Interviewer: The target is a ricin B lectin domain-containing protein from Paramarasmius palmivorus, possibly just one domain of it, and the binder is a nanobody.

The target sequence is: MPLPTQYYKVSNGGLFLALASETPNTPLSLQQDDGSSQMKWHTENQAGGAYYYLFSFYDGSTRKLGATVTTALAPDADVVGGTASKQWVITHAPGAASDIYSIVINGYAVTNNNGLVQLEAFDSTASSVPANQQWSFTKWQ

The starting nanobody is: EVQLVESGGGLVQAGESLRLSCAASGSTSGILLWGWYRQPPGKQREGVAAINAVGIAAYAESVKGRFAISKANAKNTVYLQMNSLRPEDTAVYYCKVTKDLNMYWGQGTQVTVSS

The predicted pose of the binder on its target:
Amino acid sequence: MPLPTQYYKVSNGGLFLALASETPNTPLSLQQDDGSSQMKWHTENQAGGAYYYLFSFYDGSTRKLGATVTTALAPDADVVGGTASKQWVITHAPGAASDIYSIVINGYAVTNNNGLVQLEAFDSTASSVPANQQWSFTKWQ
Amino acid sequence: EVQLVESGGGLVQAGESLRLSCAASGSTSGILLWGWYRQPPGKQREGVAAINAVGIAAYAESVKGRFAISKANAKNTVYLQMNSLRPEDTAVYYCKVTKDLNMYWGQGTQVTVSS
């Protein structure tokens, strides 16, 4: 079942996706859970779950910073905050717990590279997703 | 086109410090993001730190509190101050810049930390 539009904490390896500033081109980071709005992601279901926008600093109306990539899509591209989100394909990770998803665009997955958040090649035909491409979506509350 | 030259690597004892530098030359206007990456022996290259044009940084968890990325805007140079070095920090360290739609990489500098 697709993720509903909701506020989530998004984590890998016990660390949480965060955006430390509203300044464009701020790299996404992974941080200890501190309850701050920096790790509050409005995940917006589009086209019946065909893709999602990911926004931080969302106020319910006008202010939001989207998870995006400003370079060509390639390995080691940094995921940063920008004025718009990429159209992320978010699907359950095969063989993982029900709250674990991959976050993918055009064959590249959002990846935890030792605490930095970057794109790496994604194998959509594999029976399992690498652990550093497995993201837990937990409702913000 | 951007050319990147890393320097400052070497052999040190655990607990010591090193400072890496990465000088950018060529078409350096429009750099959006600077980064340090490392490739430990026998492992894939991994991110270490990144800093944007206004000085906001992100760090790998394993280096938080020990490493500091900074840049000298007037010199088109980014630095990595590495304190409290451990043997597991042993790697070839690479500089990367993001400019427009492209990523540019340096040739790397070896850091070896002996126990």
């Amino acid at each position: 079942m697709p993720l509903p539009t909701q506020y989530y904490k998004v984590s890998n390896g016990g660390l949480f996706l965060a955006l430390a500033s509203e300044t464009p081109n701020t790299p996404l980071s992974l941080q200890q859970d501190d309850g701050s709005s920096q790790m509050k992601w409005h995940t917006e279901n589009q086209a019946g779950g065909a893709y999602y926008y990911l926004f931080s600093f969302y106020d319910g109306s006008t202010r939001k910073l989207g998870a995006t990539v400003t370079t060509a899509l390639a390995p080691d591209a940094d995921v940063v905050g920008g004025t718009a989100s990429k159209q992320w394909v978010i699907t359950h990770a095969p063989g993982a717990a029900s709250d674990i998803y991959s976050i993918v665009i055009n064959g590249y997955a959002v990846t935890n590279n030792n605490g930095l958040v970057q794109l790496e090649a994604f194998d959509s035909t594999a029976s399992s997703v690498p652990a550093n491409q497995q993201w837990s979506f937990t409702k913000w509350q | 086109e951007v050319q990147l030259v890393e320097s400052g690597g070497g052999l040190v004892q655990a607990g010591e410090s090193l400072r890496l530098s990465c000088a950018a030359s060529g078409s350096t206007s429009g750099i959006l993001l600077w980064g340090w990456y490392r490739q430990p022996p026998g492992k894939q290259r991994e991110g270490v730190a990144a800093i944007n044009a206004v000085g906001i940084a992100a760090y790998a968890e394993s280096v938080k509190g020990r490493f500091a990325i900074s840049k000298a805007n007037a010199k088109n140079t980014v630095y990595l101050q590495m304190n409290s070095l451990r043997p597991e920090d042993t790697a070839v360290y690479y500089c990367k810049v993001t400019k427009d739609l492209n990523m540019y990489w340096g040739q790397g500098t070896q850091v070896t930390v002996s126990s």

Where do the two meet?

Designer: Mostly on target loops, around S21 to P27, T70 to A72, D76 to D78 and N114, with strand residues such as L15, L30 and Q118 nearby. All three of the nanobody's CDR loops take part, as does its framework. Numbering runs sequentially along each chain, with no antibody scheme. The structures are computed, and every verdict rests on a predicted interface score, with no affinity measured.

Interviewer: What happens with K to N at position 96 of the binder?

Designer: That mutant is far inferior to the start by the score. In CDR3, K96 forms a salt bridge with target D78 and a hydrogen bond to the backbone of target D76. With asparagine, the binder has no reliable predicted placement. A short, neutral side chain probably cannot replace lysine's reach and charge.

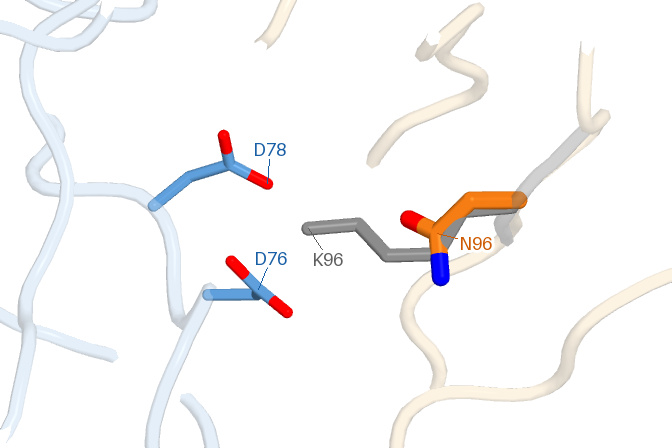
K to N at binder position 96, overlaid on the earlier pose near target D76 and D78, with the old side chain gray, the new one orange and target residues blue. These views use one predicted model apiece and draw its polar contacts as dashes; only those that persist from model to model count as bonds in the text.

Interviewer: And L to M at position 32 with K to Q at position 96?

Designer: By the score, this is also far inferior, and its pose is uncertain. L32, in CDR1, only grazes target N25 and T70. Glutamine is longer than asparagine but still uncharged, so I suspect the missing salt bridge, though the two substitutions are not separated.

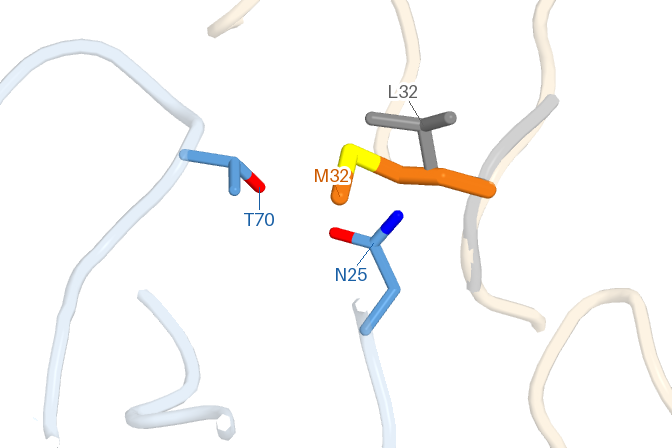
L to M at position 32, overlaid on the earlier pose near target N25 and T70.

Interviewer: How about D to S at position 100?

Designer: The score is about level, so the start remains the current lead. Either side chain at this CDR3 position just brushes target T70 and T71, which suggests the acid contributes little.

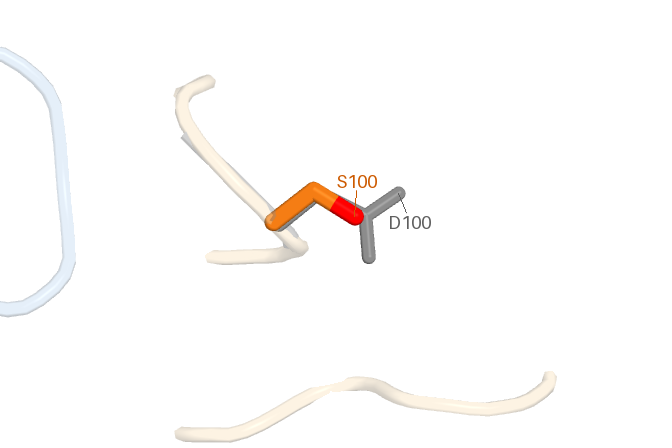
D to S at position 100, with no target residue close enough to be drawn.

Interviewer: What does K to Y at position 96 do?

Designer: It yields a far inferior mutant by the score, with no dependable pose. Tyrosine is long and can donate a hydrogen bond, but it cannot form lysine's salt bridge with target D78. Size seems to be no substitute for charge.

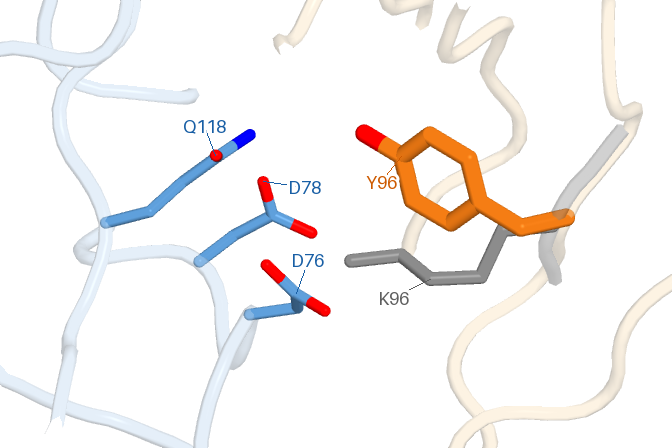
K to Y at position 96, overlaid on the earlier pose near target D76, D78 and Q118.

Interviewer: And L to R at position 32?

Designer: This mutant is superior by the score and becomes the current lead. Where leucine hardly reaches the target, arginine rests against N25 and hydrogen-bonds to T70, including its backbone. A long hydrogen-bond donor plausibly suits this polar edge. Elsewhere, binder G47 gains a backbone hydrogen bond to target N114, and binder A50 settles against target P27.

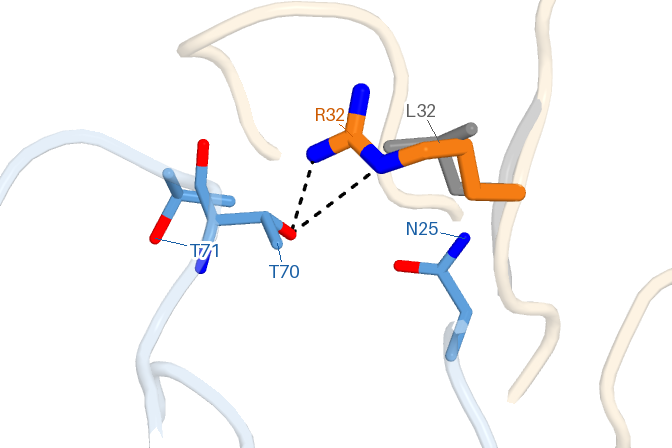
L to R at position 32, with target N25, T70 and T71.

Interviewer: What about I to T at position 56 with D to Q at position 100?

Designer: The pair is far inferior to the current lead by the score, and the binder cannot be placed with confidence. I56, in CDR2, lies against target S21, while D100 only skims target T70 and T71. Since position 100 tolerates serine, the smaller, more polar residue at 56 is the likelier cause, but that is an inference.

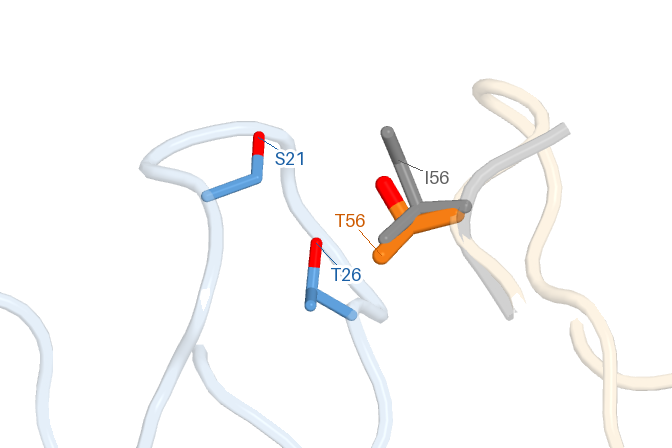
I to T at position 56, overlaid on the earlier pose near target S21 and T26.

Interviewer: Take V to D at position 54, A to V at position 58, K to R at position 96 and M to Y at position 103.

Designer: Together they are superior by the score, and all four carry forward. In CDR2, D54 keeps valine's contact with target T23 and adds a hydrogen bond to it. V58 extends alanine's packing from target P27 to S29 and L116. R96 preserves both of lysine's interactions.

In CDR3, methionine lies against target D76 and A77. Y103 instead packs against T71 and A77 and hydrogen-bonds to T71 and the D78 backbone, as a ring bearing a hydroxyl can. The framework shifts too: binder E61 gains packing with target N114 as binder E46 loses it, binder Y37 loses packing with target Q118, and binder R45 gives up its salt bridge to target D76. No single substitution can take the credit.

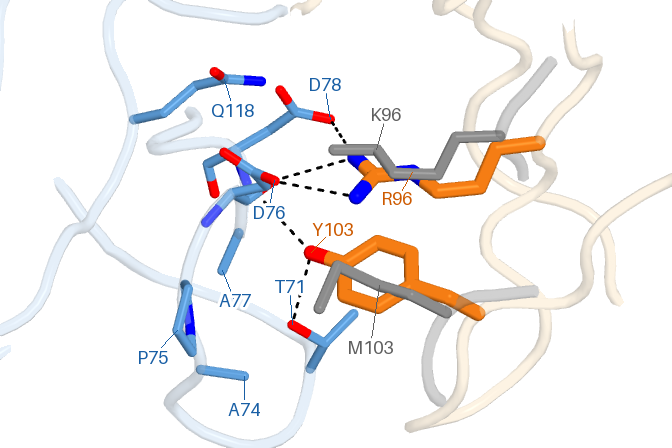
M to Y at position 103 and K to R at position 96, with target T71, D76, A77, D78 and Q118 among the residues drawn.

Interviewer: What comes of R to S at position 32?

Designer: By the score it is roughly a tie, and the current lead keeps arginine. In this background R32 no longer bonds to target T70 and simply packs against N25, as serine does too. Binder Y37 loses contact with target D76, and binder L101 loses its backbone hydrogen bond to target A72, at little apparent cost. Arginine's earlier advantage may depend on the surrounding design.

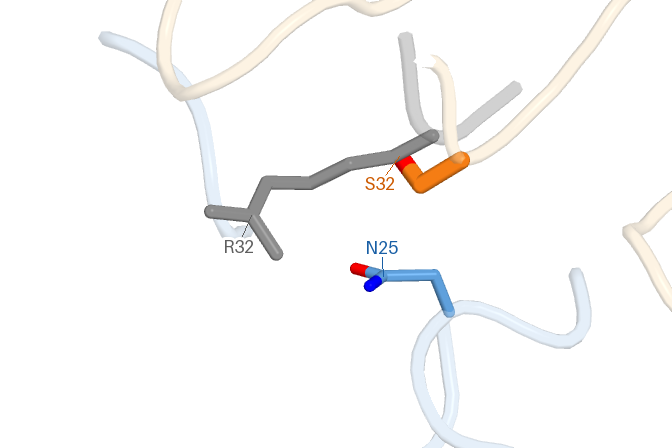
R to S at position 32, with target N25.

Interviewer: And R to G at position 96?

Designer: Far inferior by the score, with no trustworthy pose. Glycine leaves no side chain to reach target D78 or the D76 backbone. Only lysine and arginine have held up here, which points to a need for a long, positively charged residue.

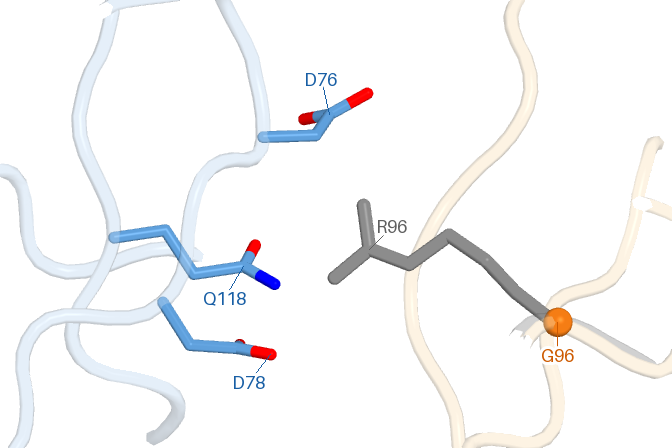
R to G at position 96, overlaid on the earlier pose near target D76, D78 and Q118.

Interviewer: How about L to F at position 33, I to V at position 56, V to I at position 58 and T to I at position 98?

Designer: The score marks this mutant far inferior, and its placement is unresolved. In the current lead, L33 packs against target P27 and D78, I56 against S21 and T26, and V58 against P27, S29 and L116, while T98 only grazes T71. All the new side chains are nonpolar, so shape may be the trouble, though I cannot say at which position.

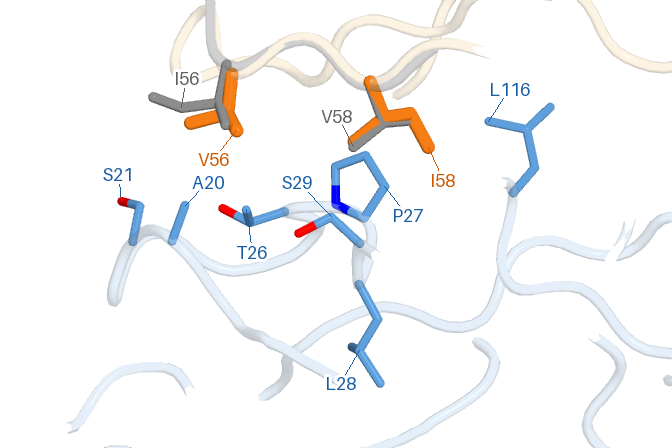
V to I at position 58 and I to V at position 56, overlaid on the earlier pose near target S21, T26, P27, S29 and L116, among others.

Interviewer: What about Y to R at position 59 with Y to D at position 103?

Designer: That combination is far inferior by the score and gives no convincing pose. Binder Y59 makes only glancing contact with target G115 and L116, whereas Y103 is well engaged with T71, A77 and D78. Aspartate removes the ring and would put a negative charge near target D76 and D78. Repulsion is plausible, but position 59 may contribute.

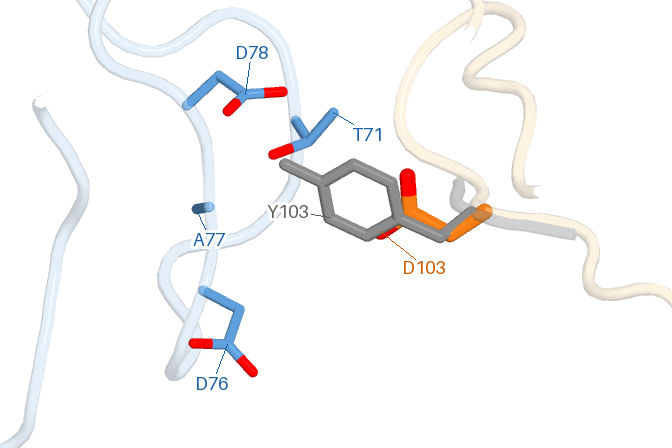
Y to D at position 103, overlaid on the earlier pose near target T71, D76, A77 and D78.

Interviewer: Consider L to A at position 33, N to R at position 52, Y to M at position 59 and L to A at position 101.

Designer: By the score the result is far inferior, and no pose is well supported. Alanine would shrink L33's packing against target P27 and D78, and arginine may crowd the spot where N52 hydrogen-bonds to target T26. Y59 is peripheral, and L101 bonds to target A72 through its backbone, which alanine could also do. Positions 33 and 52 are thus the stronger suspects.

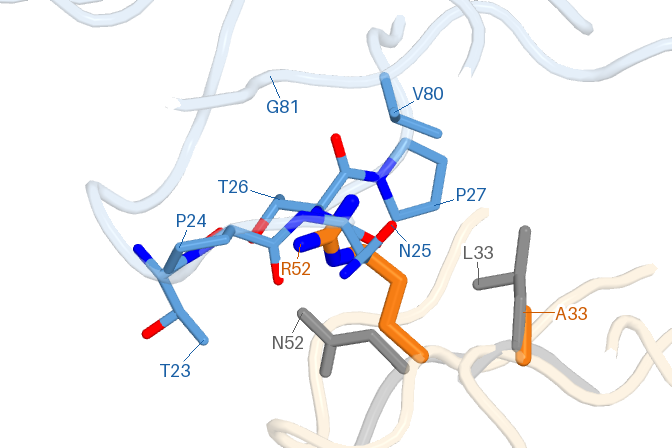
N to R at position 52 and L to A at position 33, overlaid on the earlier pose near target T23 to P27, V80 and G81.

Interviewer: And L to Q at position 33, D to S at position 54, I to H at position 56 and L to S at position 101?

Designer: This one is likewise far inferior by the score, with an uncertain pose. It makes the packing residues L33 and I56 polar, shortens the side chain that bonds to target T23, and replaces the leucine beside target A72. Lost nonpolar contact along the target's S21 to P27 loop could explain it, but nothing isolates that.

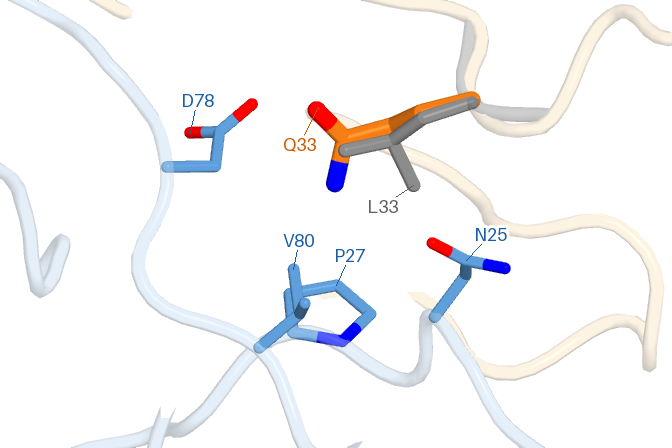
L to Q at position 33, overlaid on the earlier pose near target N25, P27, D78 and V80.

Interviewer: What happens with A to L at position 50 and L to E at position 101?

Designer: The mutant is superior by the score, so both enter the current lead. A50, in CDR2, has no consistent target contact by this stage, while leucine reaches P27 and D78. E101 lacks the earlier backbone hydrogen bond to target A72 and only skims T70 to A72, and binder Y37 loses its packing with target D76. Filling space beside P27 looks like the benefit, although neither substitution appears alone.

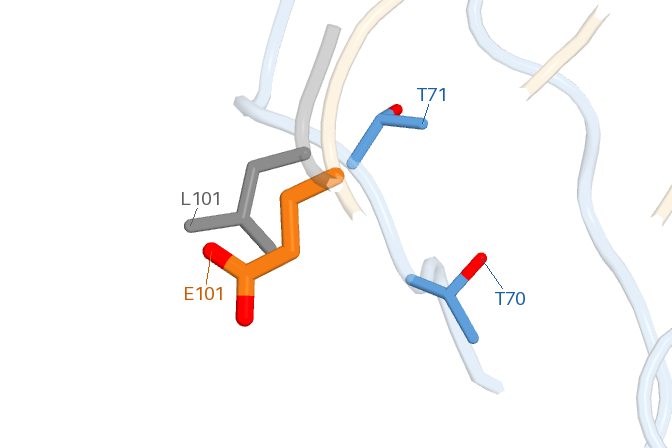
L to E at position 101, with target T70 and T71.

Interviewer: How does L to T at position 33 fare?

Designer: It is inferior to the current lead by the score. Leucine packs against target P27 and D78, but threonine loses P27 and merely brushes N25 and D78. Binder T98 gains packing with target T71, evidently not enough to compensate. This CDR1 position seems to need leucine's nonpolar reach.

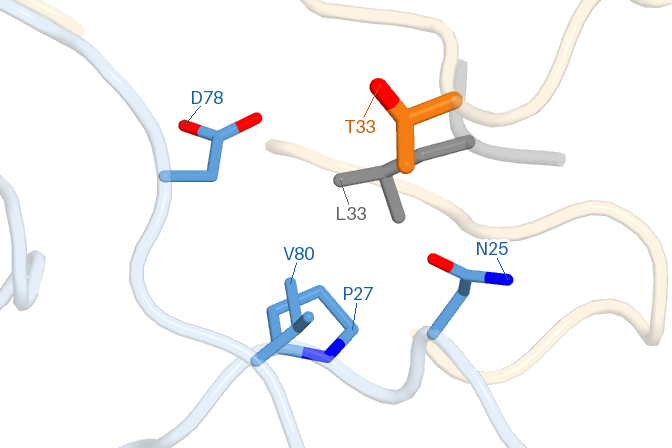
L to T at position 33, with target N25, P27, D78 and V80.

Interviewer: And Y to Q at position 103?

Designer: The score rates it inferior. Tyrosine's packing and its hydrogen bonds to target T71 and the D78 backbone give way to faint contact with T71 and D76 to D78. Glutamine can form hydrogen bonds, but the rigid ring probably both fills this space and positions the hydroxyl.

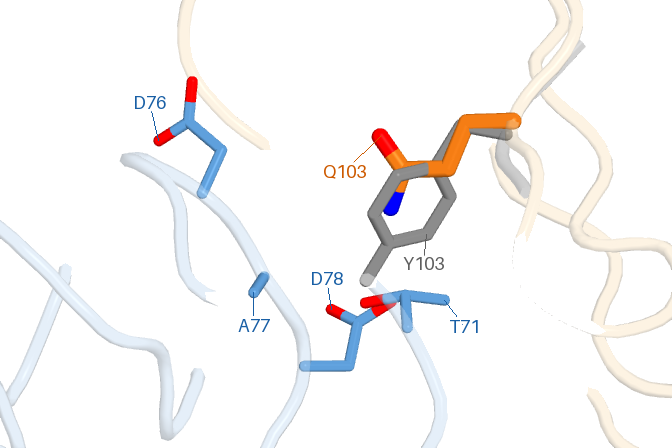
Y to Q at position 103, with target T71, D76, A77 and D78.

Interviewer: What about L to T at position 50 with V to L at position 58?

Designer: Far inferior by the score, without a credible pose. Threonine would shorten L50's reach toward target P27 and D78, and leucine may be too large where V58 meets P27, S29 and L116. Since earlier designs manage with a small alanine at 50, crowding at 58 is a reasonable but unproven explanation.

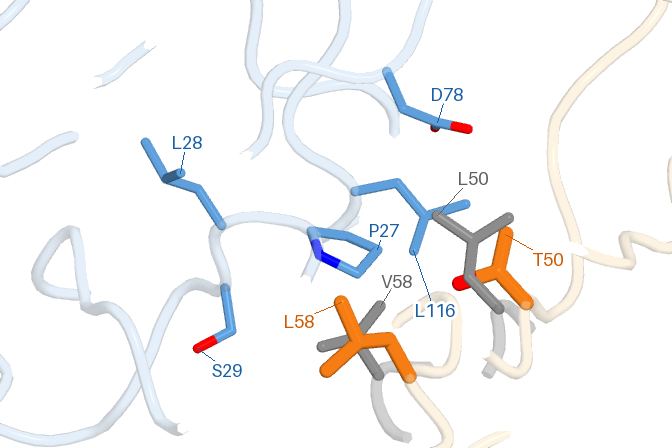
V to L at position 58 and L to T at position 50, overlaid on the earlier pose near target P27, L28, S29, D78 and L116.

Interviewer: Which design comes out best overall?

Designer: The one carrying R32, L50, D54, V58, R96, E101 and Y103. It is far superior to the start by the score, and its predicted interface is confident.

Its sequence is: EVQLVESGGGLVQAGESLRLSCAASGSTSGIRLWGWYRQPPGKQREGVALINADGIAVYAESVKGRFAISKANAKNTVYLQMNSLRPEDTAVYYCRVTKDENYYWGQGTQVTVSS

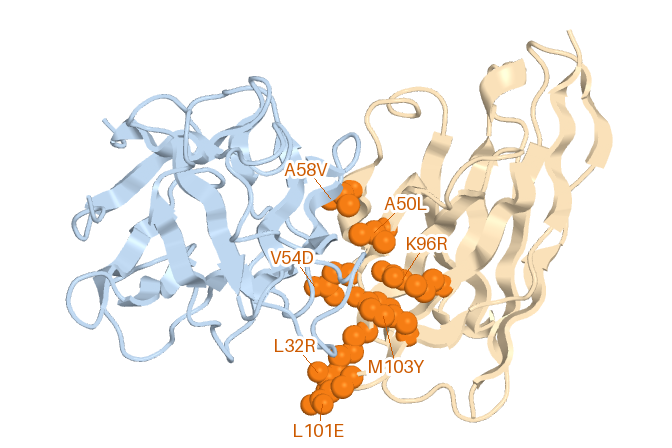
The whole final complex, with the target pale blue, the binder pale orange and side chains that differ from the start as orange spheres.

Interviewer: So what does this target want from a binder?

Designer: The predictions favor lysine or arginine at binder position 96, facing target D78 and the D76 backbone, with tyrosine at 103 spanning target T71, A77 and D78. They favor closely fitted aliphatic side chains around target P27, namely L33, L50 and V58, with I56 against target S21 and T26. Binder N52 and D54 supply hydrogen bonds to target T26 and T23, and framework residues Y37, E61, S62 and K64 add bonds to target Q118, N114 and L30. Positions 32, 100 and 101 appear more forgiving.

The clearest things to avoid are a neutral residue at 96, a small polar one at 33 and loss of the ring at 103. Changing I56 or enlarging V58 also looks risky, though that evidence comes only from combined substitutions.